The target was a bacterial PUA domain-containing protein.

Target sequence: MPKKGLAARERWIAFGTKPKGRISVDDGAKEALLNGKSLLSVGITVLEGNFETGDIVSVIDRESSEFARGKAGLSSKQLDKVKGSRYDKEIIHRDNIVIL

Starting antibody Fv, numbered sequentially along each chain: VH: DVQLQESGPSLVKPSQTLSLTCSVTGDSVTSNAWSWIRKFPGNRLEYMGYVIRSGATVYNPSLKSRISITRDTSKNQYYLDLNSVTTEDTATYYCANKNKGYWGQGTLVTVSA VL: DIVLTQSPATLSVTPGNSVSLSCRASQSVSWSLHWYQQKSHESPRLLIKFVKNLKSGIPSRFSGSGSGTDFTLSINSVETEDFGMYFCQQTDDDSFTFGGGTKLEIK

This is the structural model for those sequences.
């Protein structure tokens, strides 16, 4: 029986709730996300808002355009400690990213 | 350069469906988000809805039962269908790139018997 | 629905002077407030995203400020090319409501 989980997940991530925060990324991270890759900590430049693991966040490019939304894999406090540097896990898994 | 051009009828009768086409050049209709916006007489703007890269749509709740936005990737076009129009739907209709803020030149549609 | 009220409806200014245009939201829109300009016989163009972020190519005499419910577009030393309509827009909910506009005209 085919599942409708992918379409429902996409709608929930993109439209189902207001984002709890905004993650600004550099051009390399934007290119990676547009090519279906996960968001990594090294590509993050600015964090705004307070969010927990599992919350929806906006992903913002260098021109201040929201080009994606995603389900955060870390809280804002945890992410603030690692942003801009290496970290072992993706910040938002590719399956939890919707390109707008 | 991205360019957007609206096309369709300039006159539609009440109760019919208003159907417009936006032709996109300089970008792929499947690589960005695309909007429809209208401007009523008297300079009031109304955002109608948009479609994202995946084909998912979001509509203004005020239009939700009447509006449909679709795409044709082979023609690099996207479309507006607005059902059951009345004279209150008379407006200039714009297509736009949602994220980059590029708008077409607009097309006036008059709804009249 | 979130209502955006722009004031004044018309603002007359002598070129070289500065002006401020107001946009007030009926409820908080956080930082999801944007500004457009529309000159006669032209399509609207985006000036400012997210309250204060100037779109590339827009002159630095334009600036934005505010948060929550009260927002301002400022134009320092108005030039003749600046006359036209100015609209605010919120994107906090799915209606993406526009304000009613302020007409900037020569005094």
């Amino acid at each position: 029986m085919p599942k409708k989980g992918l379409a429902a997940r996409e709608r929930w991530i993109a439209f189902g709730t207001k984002p709890k925060g905004r993650i600004s990324v550099d051009d390399g991270a934007k290119e990676a996300l547009l090519n279906g890759k996960s968001l990594l900590s090294v590509g993050i430049t600015v964090l705004e808002g307070n969010f927990e693991t599992g919350d929806i966040v906006s992903v913002i490019d260098r021109e201040s355009s929201e080009f994606a939304r995603g389900k955060a894999g870390l809280s804002s406090k945890q992410l603030d400690k690692v942003k801009g540097s290496r970290y072992d896990k993706e910040i938002i898994h590719r399956d939890n990213i919707v390109i707008l | 350069d991205v360019q957007l051009q609206e096309s369709g009828p300039s006159l539609v009768k009440p109760s019919q469906t208003l159907s417009l086409t936006c032709s996109v050049t300089g970008d792929s209709v499947t690589s960005n988000a695309w909007s429809w916006i209208r401007k009523f007489p008297g300079n009031r703007l109304e955002y109608m809805g948009y479609v994202i890269r995946s084909g998912a749509t979001v509509y203004n709740p005020s239009l939700k039962s009447r509006i449909s936005i679709t795409r044709d990737t082979s023609k690099n076009q996207y479309y507006l269908d607005l059902n059951s129009v009345t004279t209150e739907d008379t407006a200039t209709y714009y297509c736009a790139n949602k994220n980059k803020g590029y708008w077409g030149q607009g097309t006036l549609v008059t709804v009249s018997a | 629905d979130i209502v955006l009220t722009q004031s004044p409806a018309t603002l007359s200014v002598t070129p070289g002077n500065s002006v401020s245009l107001s946009c007030r939201a009926s409820q908080s829109v956080s930082w999801s407030l944007h500004w457009y300009q529309q000159k006669s016989h032209e399509s609207p163009r985006l000036l400012i995203k997210f309250v204060k972020n100037l779109k590339s190519g827009i002159p630095s005499r334009f600036s934005g400020s505010g948060s929550g419910t009260d927002f301002t577009l400022s134009i320092n030393s108005v030039e003749t090319e600046d006359f036209g309509m100015y609209f605010c827009q919120q994107t906090d909910d799915d209606s993406f409501t526009f304000g009613g506009g302020t007409k900037l005209e020569i005094k």

The structures and effects on binding described here came from a prediction model and are presumably fair estimates, but none was measured.

## Mutant 1: Trp52, Arg99 and Leu49

Tryptophan in place of heavy-chain Ile52, arginine in place of heavy-chain Asn99 and leucine in place of light-chain Lys49 brought a large predicted loss. In the starting design, which served as the parent, Ile52 of CDR-H2 lay against target Phe15 and Leu100. Asn99 of CDR-H3 hydrogen-bonded through its backbone to target Ser65, and the framework residue Lys49 grazed target Ser64. The mutant could not be placed reliably on the target, so its contacts and the share of each mutation remained unknown.

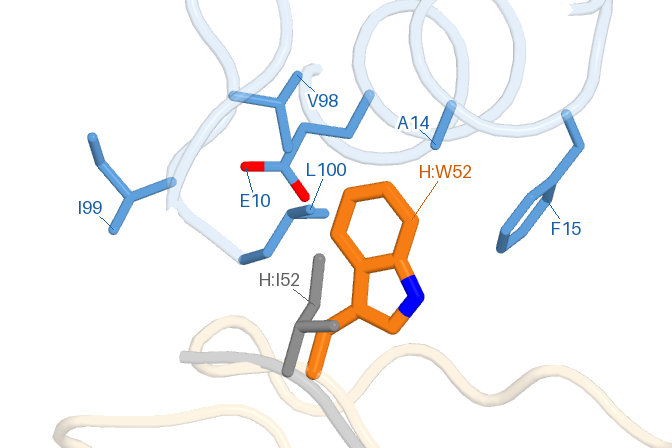
Tryptophan (new side chain, orange) in place of heavy-chain Ile52 (old side chain, gray), with target residues including Phe15 and Leu100 in blue. Each close-up shows one of several predicted models, with close polar atoms joined by dashes; the text counts only contacts that most of the models share.

## Mutant 2: Trp52, Asp57 and Thr49

With tryptophan in place of heavy-chain Ile52, aspartate in place of heavy-chain Thr57 and threonine in place of light-chain Lys49, the modelled interaction became much weaker. Thr57 had made a backbone hydrogen bond to target Arg11. Again no dependable arrangement emerged. The bulky tryptophan shared by both mutants was a suspect, but both had also lost Lys49.

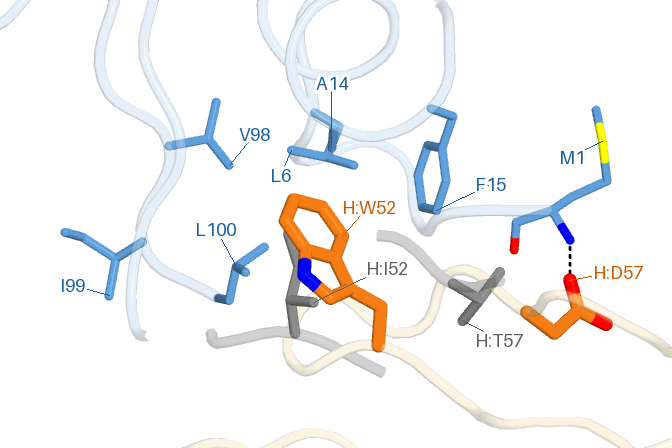
Tryptophan in place of heavy-chain Ile52 and aspartate in place of heavy-chain Thr57, with target Ala14, Phe15 and Leu100.

## Mutant 3: Ile57

Isoleucine in place of heavy-chain Thr57 left predicted affinity about the same. The backbone hydrogen bond to target Arg11 gave way to glancing contact with Arg11 and Phe15. Neither that bond nor the threonine hydroxyl seemed essential. The parent was retained.

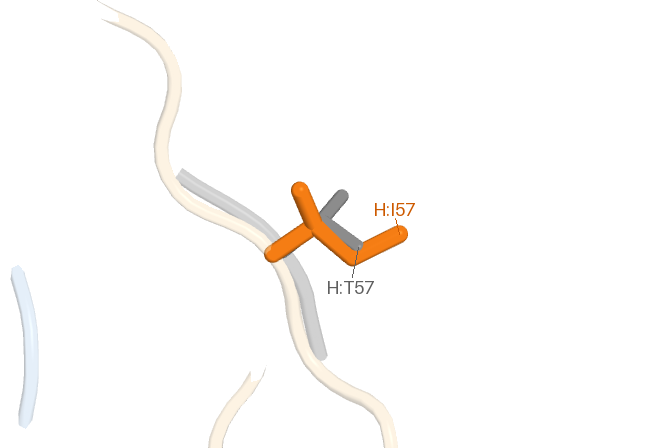
Isoleucine in place of heavy-chain Thr57, with no target residue near enough to be drawn.

## Mutant 4: Phe33 and Leu52

Predicted affinity fell sharply with phenylalanine in place of heavy-chain Ala33 and leucine in place of heavy-chain Ile52. Both original residues had reached target Leu100, Ala33 of CDR-H1 only lightly. The mutant's position on the target was uncertain. A ring replacing a methyl group may have crowded the site, although the different branching of leucine could also have mattered.

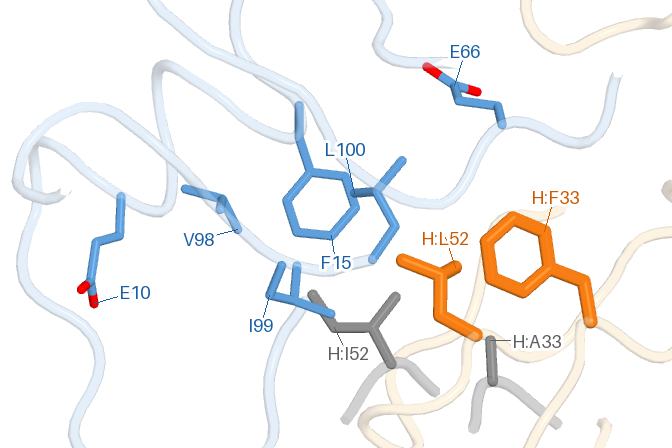
Leucine in place of heavy-chain Ile52 and phenylalanine in place of heavy-chain Ala33, with target Phe15, Ile99 and Leu100.

## Mutant 5: Arg50, Trp52 and Tyr50

This mutant had arginine in place of heavy-chain Tyr50, tryptophan in place of heavy-chain Ile52 and tyrosine in place of light-chain Phe50. Its modelled interaction was weaker. Heavy-chain Tyr50 had rested on target Phe15, whereas the arginine found no lasting partner. Trp52 still met target Phe15 and Leu100, and the light-chain tyrosine pressed more fully against target Arg22, Ile60 and Ser64.

The antibody shifted, gaining a salt bridge from heavy-chain Lys100 to target Glu63 but losing the hydrogen bonds from heavy-chain Ser54 and Thr57 to target Glu10 and Arg11. The new contacts apparently did not repay the disruption around Phe15.

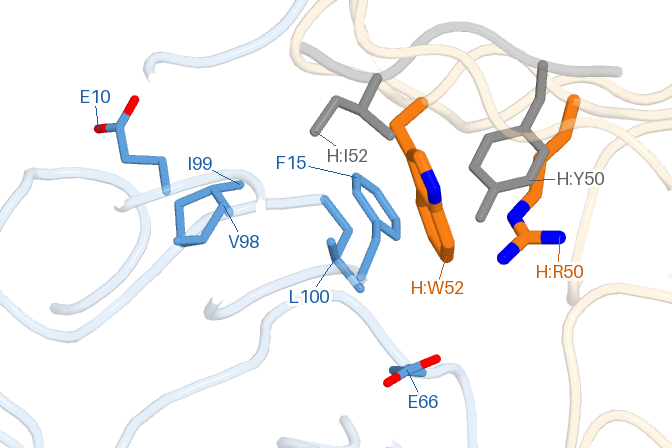
Tryptophan in place of heavy-chain Ile52 and arginine in place of heavy-chain Tyr50, with target Glu10, Phe15 and Leu100.

## Mutant 6: Ile58 and Phe49

A large predicted loss followed from isoleucine in place of heavy-chain Val58 and phenylalanine in place of light-chain Lys49. Val58 had touched target Phe15, and Lys49 had sat at the edge of target Ser64. An aromatic ring might suit that polar loop poorly, but without a trustworthy model of the complex the cause stayed open.

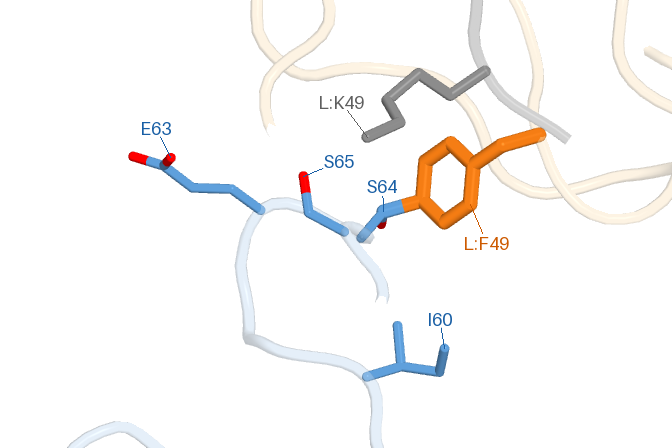
Phenylalanine in place of light-chain Lys49, with target Ile60, Glu63, Ser64 and Ser65.

## Mutant 7: Phe58 and Ala94

Phenylalanine in place of heavy-chain Val58, together with alanine in place of light-chain Asp94, made the modelled interaction stronger. Phe58 kept the contact with target Phe15, now offering a broader, aromatic surface. Asp94 of CDR-L3 had lacked a steady partner, while the alanine just reached the same target ring. Light-chain Lys49 also settled against target Ser64.

Both mutations plausibly gave Phe15 more nonpolar surroundings, and their contributions could not be separated. This mutant became the parent.

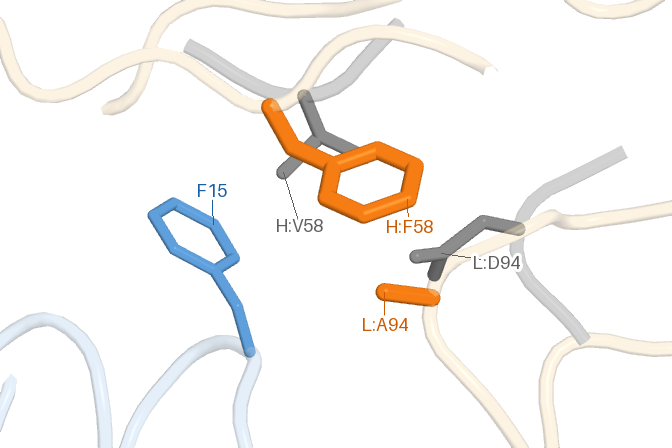
Phenylalanine in place of heavy-chain Val58 and alanine in place of light-chain Asp94, with target Phe15.

## Mutant 8: Arg98

Predicted affinity rose with arginine in place of heavy-chain Lys98. The lysine, in CDR-H3, had only brushed target Leu100. The arginine formed a salt bridge with target Glu66, though it also approached the like-charged target Arg69, and light-chain Trp31 gained contact with target Lys20. Since the charge was unchanged, the benefit probably came from the reach and hydrogen-bonding geometry of the guanidinium group. Arg98 was carried forward.

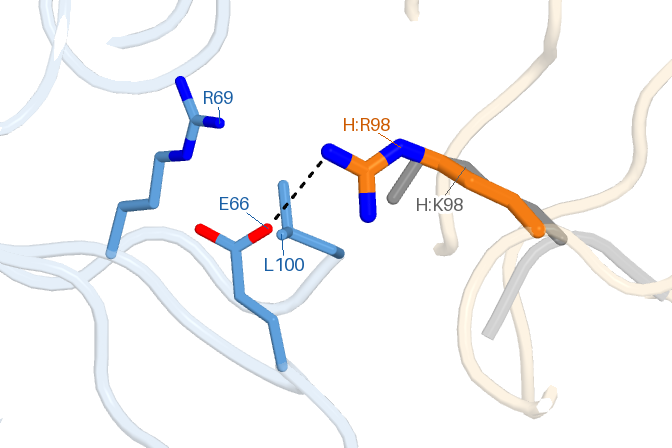
Arginine in place of heavy-chain Lys98, with target Glu66, Arg69 and Leu100.

## Mutant 9: Ala32, Leu92 and His95

Three light-chain mutations, alanine in place of Ser32, leucine in place of Asp92 and histidine in place of Ser95, gave a predicted gain. Leu92 gave up the aspartate's salt bridge to target Lys18 but lay along both Lys18 and Pro19. Positions 32 and 95 had no stable target contact before or after.

Elsewhere, light-chain Lys49 gained a hydrogen bond to the backbone of target Glu63, and light-chain Ala94 closed on target Phe15. The links from heavy-chain Asn99 to target Ser65 and from light-chain Trp31 to target Lys20 were lost. Nonpolar contact may have outweighed the salt bridge, but indirect effects of the other two mutations could not be excluded. All three passed into the new parent.

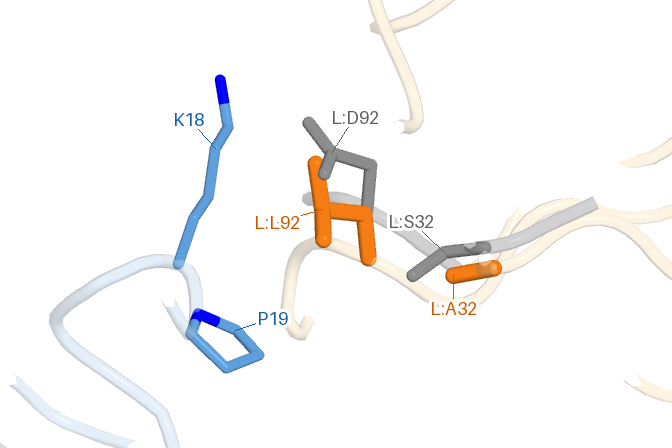
Leucine in place of light-chain Asp92 and alanine in place of light-chain Ser32, with target Lys18 and Pro19.

## Mutant 10: Glu52 and Asn50

Glutamate in place of heavy-chain Ile52 and asparagine in place of light-chain Phe50 weakened the modelled interaction greatly. Ile52 had covered target Phe15 and Leu100, while Phe50 of CDR-L2 had come to rest on target Arg22, Ile60 and Ser64. No credible complex was obtained. Putting polar groups into two hydrophobic contacts at once was a likely cause.

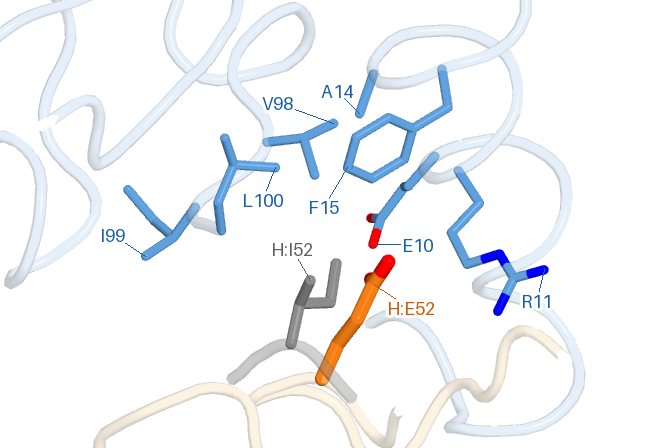
Glutamate in place of heavy-chain Ile52, with target Glu10, Phe15 and Leu100.

## Mutant 11: Phe99

With phenylalanine in place of heavy-chain Asn99, predicted affinity fell. The asparagine had skimmed target Ser65, Glu66, Phe67 and Leu100, whereas the ring leaned on Glu66. A large nonpolar group was probably a poor neighbour for this carboxylate, the partner of heavy-chain Arg98.

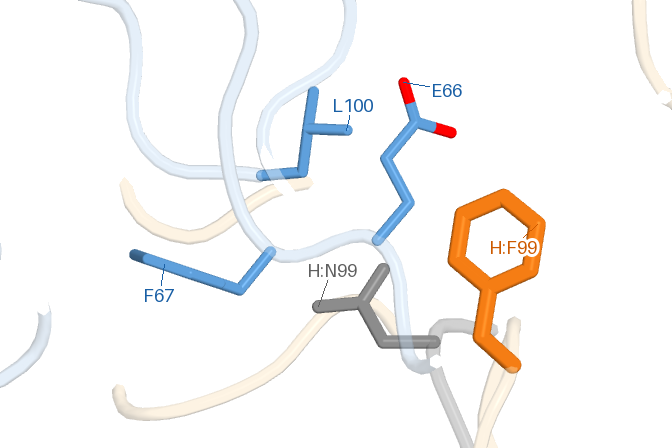
Phenylalanine in place of heavy-chain Asn99, with target Glu66, Phe67 and Leu100.

## Mutant 12: Met53 and Lys99

The combination of methionine in place of heavy-chain Arg53 and lysine in place of heavy-chain Asn99 produced a predicted loss. Methionine preserved the contact with target Ile99 but could not reproduce the arginine's hydrogen bond to the backbone of target Leu34. Lys99 met target Phe67 and bonded to the backbone of target Leu100, and heavy-chain Lys100 paired with target Glu63. The missing Leu34 bond or the extra length at position 99 may have outweighed these additions.

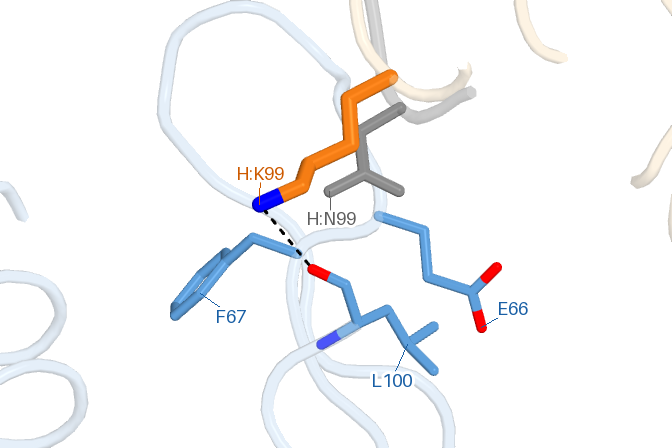
Lysine in place of heavy-chain Asn99, with target Glu66, Phe67 and Leu100.

## Mutant 13: Trp32, Asn33 and Thr94

Tryptophan in place of heavy-chain Asn32, asparagine in place of heavy-chain Ala33 and threonine in place of light-chain Ala94 lowered predicted affinity steeply. Trp32 made only faint contact with target Lys30, Phe67 and Leu100, and Asn33 pressed on Leu100 where alanine had grazed it. Thr94 stayed against target Phe15 and added a hydrogen bond to its backbone. Light-chain Leu92 left target Pro19. The contacts, mostly gains, did not explain so large a loss.

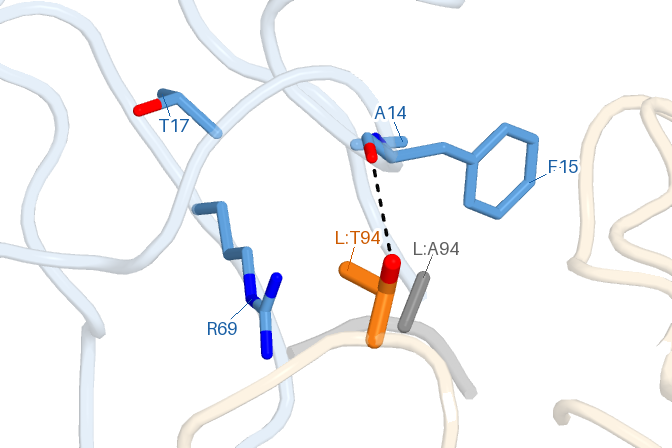
Threonine in place of light-chain Ala94, with target Ala14, Phe15, Thr17 and Arg69.

## Mutant 14: Met50

Methionine in place of light-chain Phe50 made no clear difference to the modelled interaction. It touched target Arg22, Ile60 and Ser64 more loosely than the ring had, while light-chain Thr91 gained a backbone hydrogen bond to target Arg69. An aromatic group thus seemed dispensable here. The parent kept Phe50.

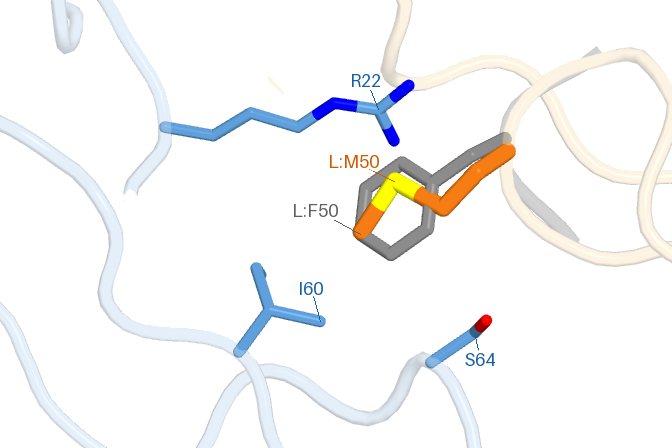
Methionine in place of light-chain Phe50, with target Arg22, Ile60 and Ser64.

## Mutant 15: Tyr33 and Phe53

The modelled interaction was far weaker with tyrosine in place of heavy-chain Ala33 and phenylalanine in place of heavy-chain Arg53. Tyr33 bore directly on target Leu100. Phe53 retained the contact with target Ile99 and made a backbone-to-backbone hydrogen bond with Leu100, but the bond to target Leu34 disappeared. Heavy-chain Arg98 moved away from target Arg69, and light-chain Leu92 from target Pro19, suggesting that the added bulk had nudged the antibody out of position.

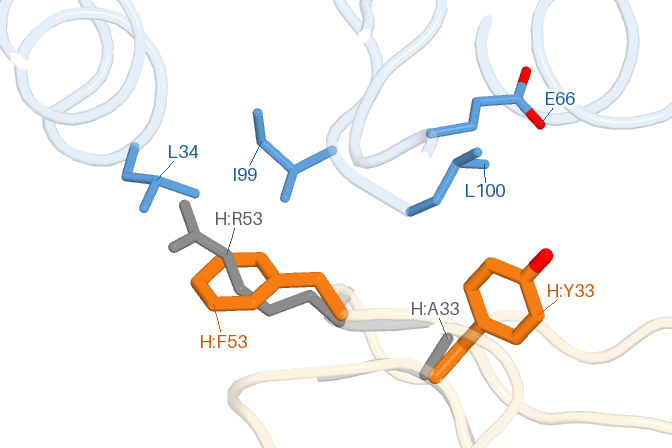
Phenylalanine in place of heavy-chain Arg53 and tyrosine in place of heavy-chain Ala33, with target Leu34, Ile99 and Leu100.

## Mutant 16: Phe33 and Ser93

Phenylalanine in place of heavy-chain Ala33 and serine in place of light-chain Asp93 led to a large predicted loss. Phe33 pushed against target Leu100, and light-chain Leu92 again parted from target Pro19. Ser93 remained beside target Lys18, though without the complementary charge. Every mutant that enlarged Ala33 had fared much worse, which pointed to limited room beside Leu100, although that position was never changed alone.

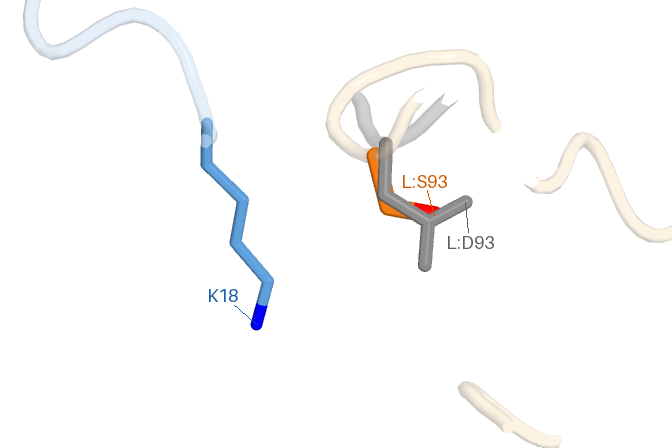
Serine in place of light-chain Asp93, with target Lys18.

## Mutant 17: Val57 and Leu49

Predicted affinity held steady with valine in place of heavy-chain Thr57 and leucine in place of light-chain Lys49. Val57 kept the hydrogen bond to target Arg11, which needed only backbone. Leu49 stayed against target Ser64 but lost the lysine's bonds to target Glu63 and Ser65. Heavy-chain Lys100 formed a salt bridge with Glu63, perhaps compensating, while nearing the like-charged target Lys30. Light-chain Leu92 lost target Pro19 here too, so that change alone was unlikely to explain the earlier losses. Neither mutation was adopted.

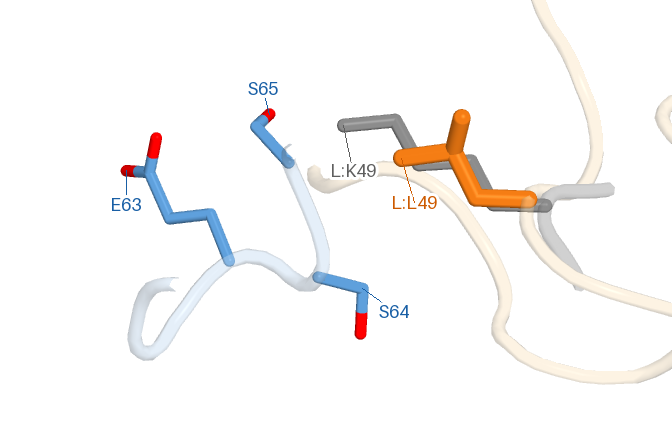
Leucine in place of light-chain Lys49, with target Glu63, Ser64 and Ser65.

## Mutant 18: Ile50 and Gln92

Isoleucine in place of light-chain Phe50 and glutamine in place of light-chain Leu92 gave neither a predicted gain nor a loss. Ile50 held target Ile60 and Ser64 but not Arg22, and Gln92 held target Lys18 but not Pro19. Heavy-chain Asn99 regained its backbone bond to target Ser65, and light-chain Trp31 exchanged target Gly21 for Ser58. These small adjustments may have offset the lost contacts, and the parent stood.

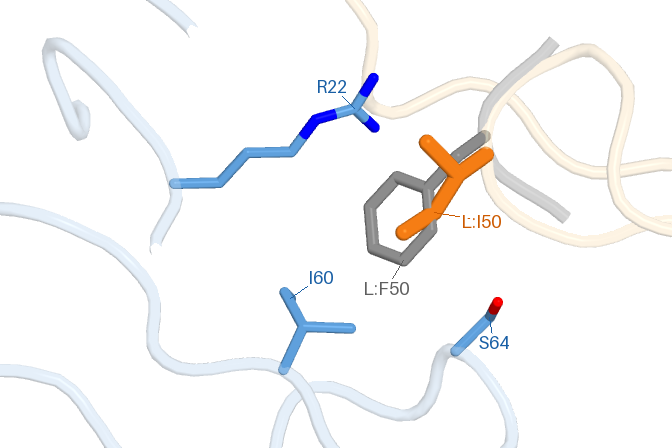
Isoleucine in place of light-chain Phe50, with target Arg22, Ile60 and Ser64.

## The resulting design

The best design was mutant 9, with a far stronger modelled interaction than the starting antibody and a confidently predicted interface. It carried heavy-chain Phe58 and Arg98 and light-chain Ala32, Leu92, Ala94 and His95.

Final sequence: VH: DVQLQESGPSLVKPSQTLSLTCSVTGDSVTSNAWSWIRKFPGNRLEYMGYVIRSGATFYNPSLKSRISITRDTSKNQYYLDLNSVTTEDTATYYCANRNKGYWGQGTLVTVSA VL: DIVLTQSPATLSVTPGNSVSLSCRASQSVSWALHWYQQKSHESPRLLIKFVKNLKSGIPSRFSGSGSGTDFTLSINSVETEDFGMYFCQQTLDAHFTFGGGTKLEIK

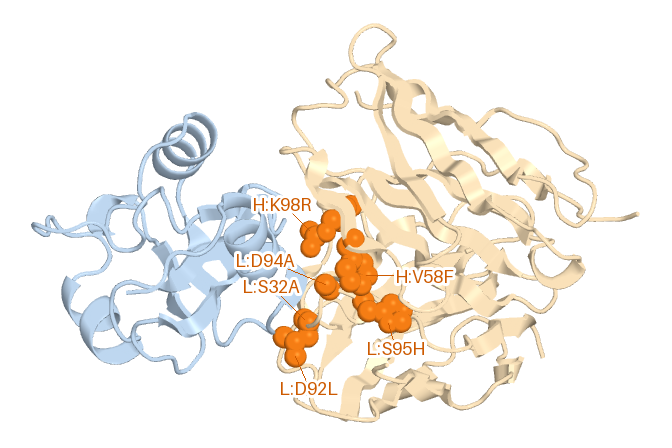
The whole final complex, with the target in pale blue, the antibody in pale orange and side chains that differ from the start as orange spheres.

## What the target wanted

The predictions favored a nonpolar enclosure for target Phe15, built from heavy-chain Tyr50, Ile52, Ala56 and Phe58 and light-chain Ala94. Beside target Leu100 they favored keeping heavy-chain Ile52 and the small Ala33. The preferred polar partners were heavy-chain Arg98 for target Glu66, the only gain traced to a single mutation, along with heavy-chain Arg53 for the backbone of target Leu34 and Ser54 for target Glu10.

There was more latitude elsewhere. Light-chain position 50 accepted phenylalanine, methionine or isoleucine over target Ile60, and position 92 accepted leucine or glutamine beside target Lys18. Light-chain Lys49 could give way to leucine, and heavy-chain Thr57 to valine or isoleucine.

The predictions argued against bulk at heavy-chain positions 33 and 99, charge next to target Phe15, and replacement of heavy-chain Ile52 or Arg53, although most of that evidence came from combined mutations.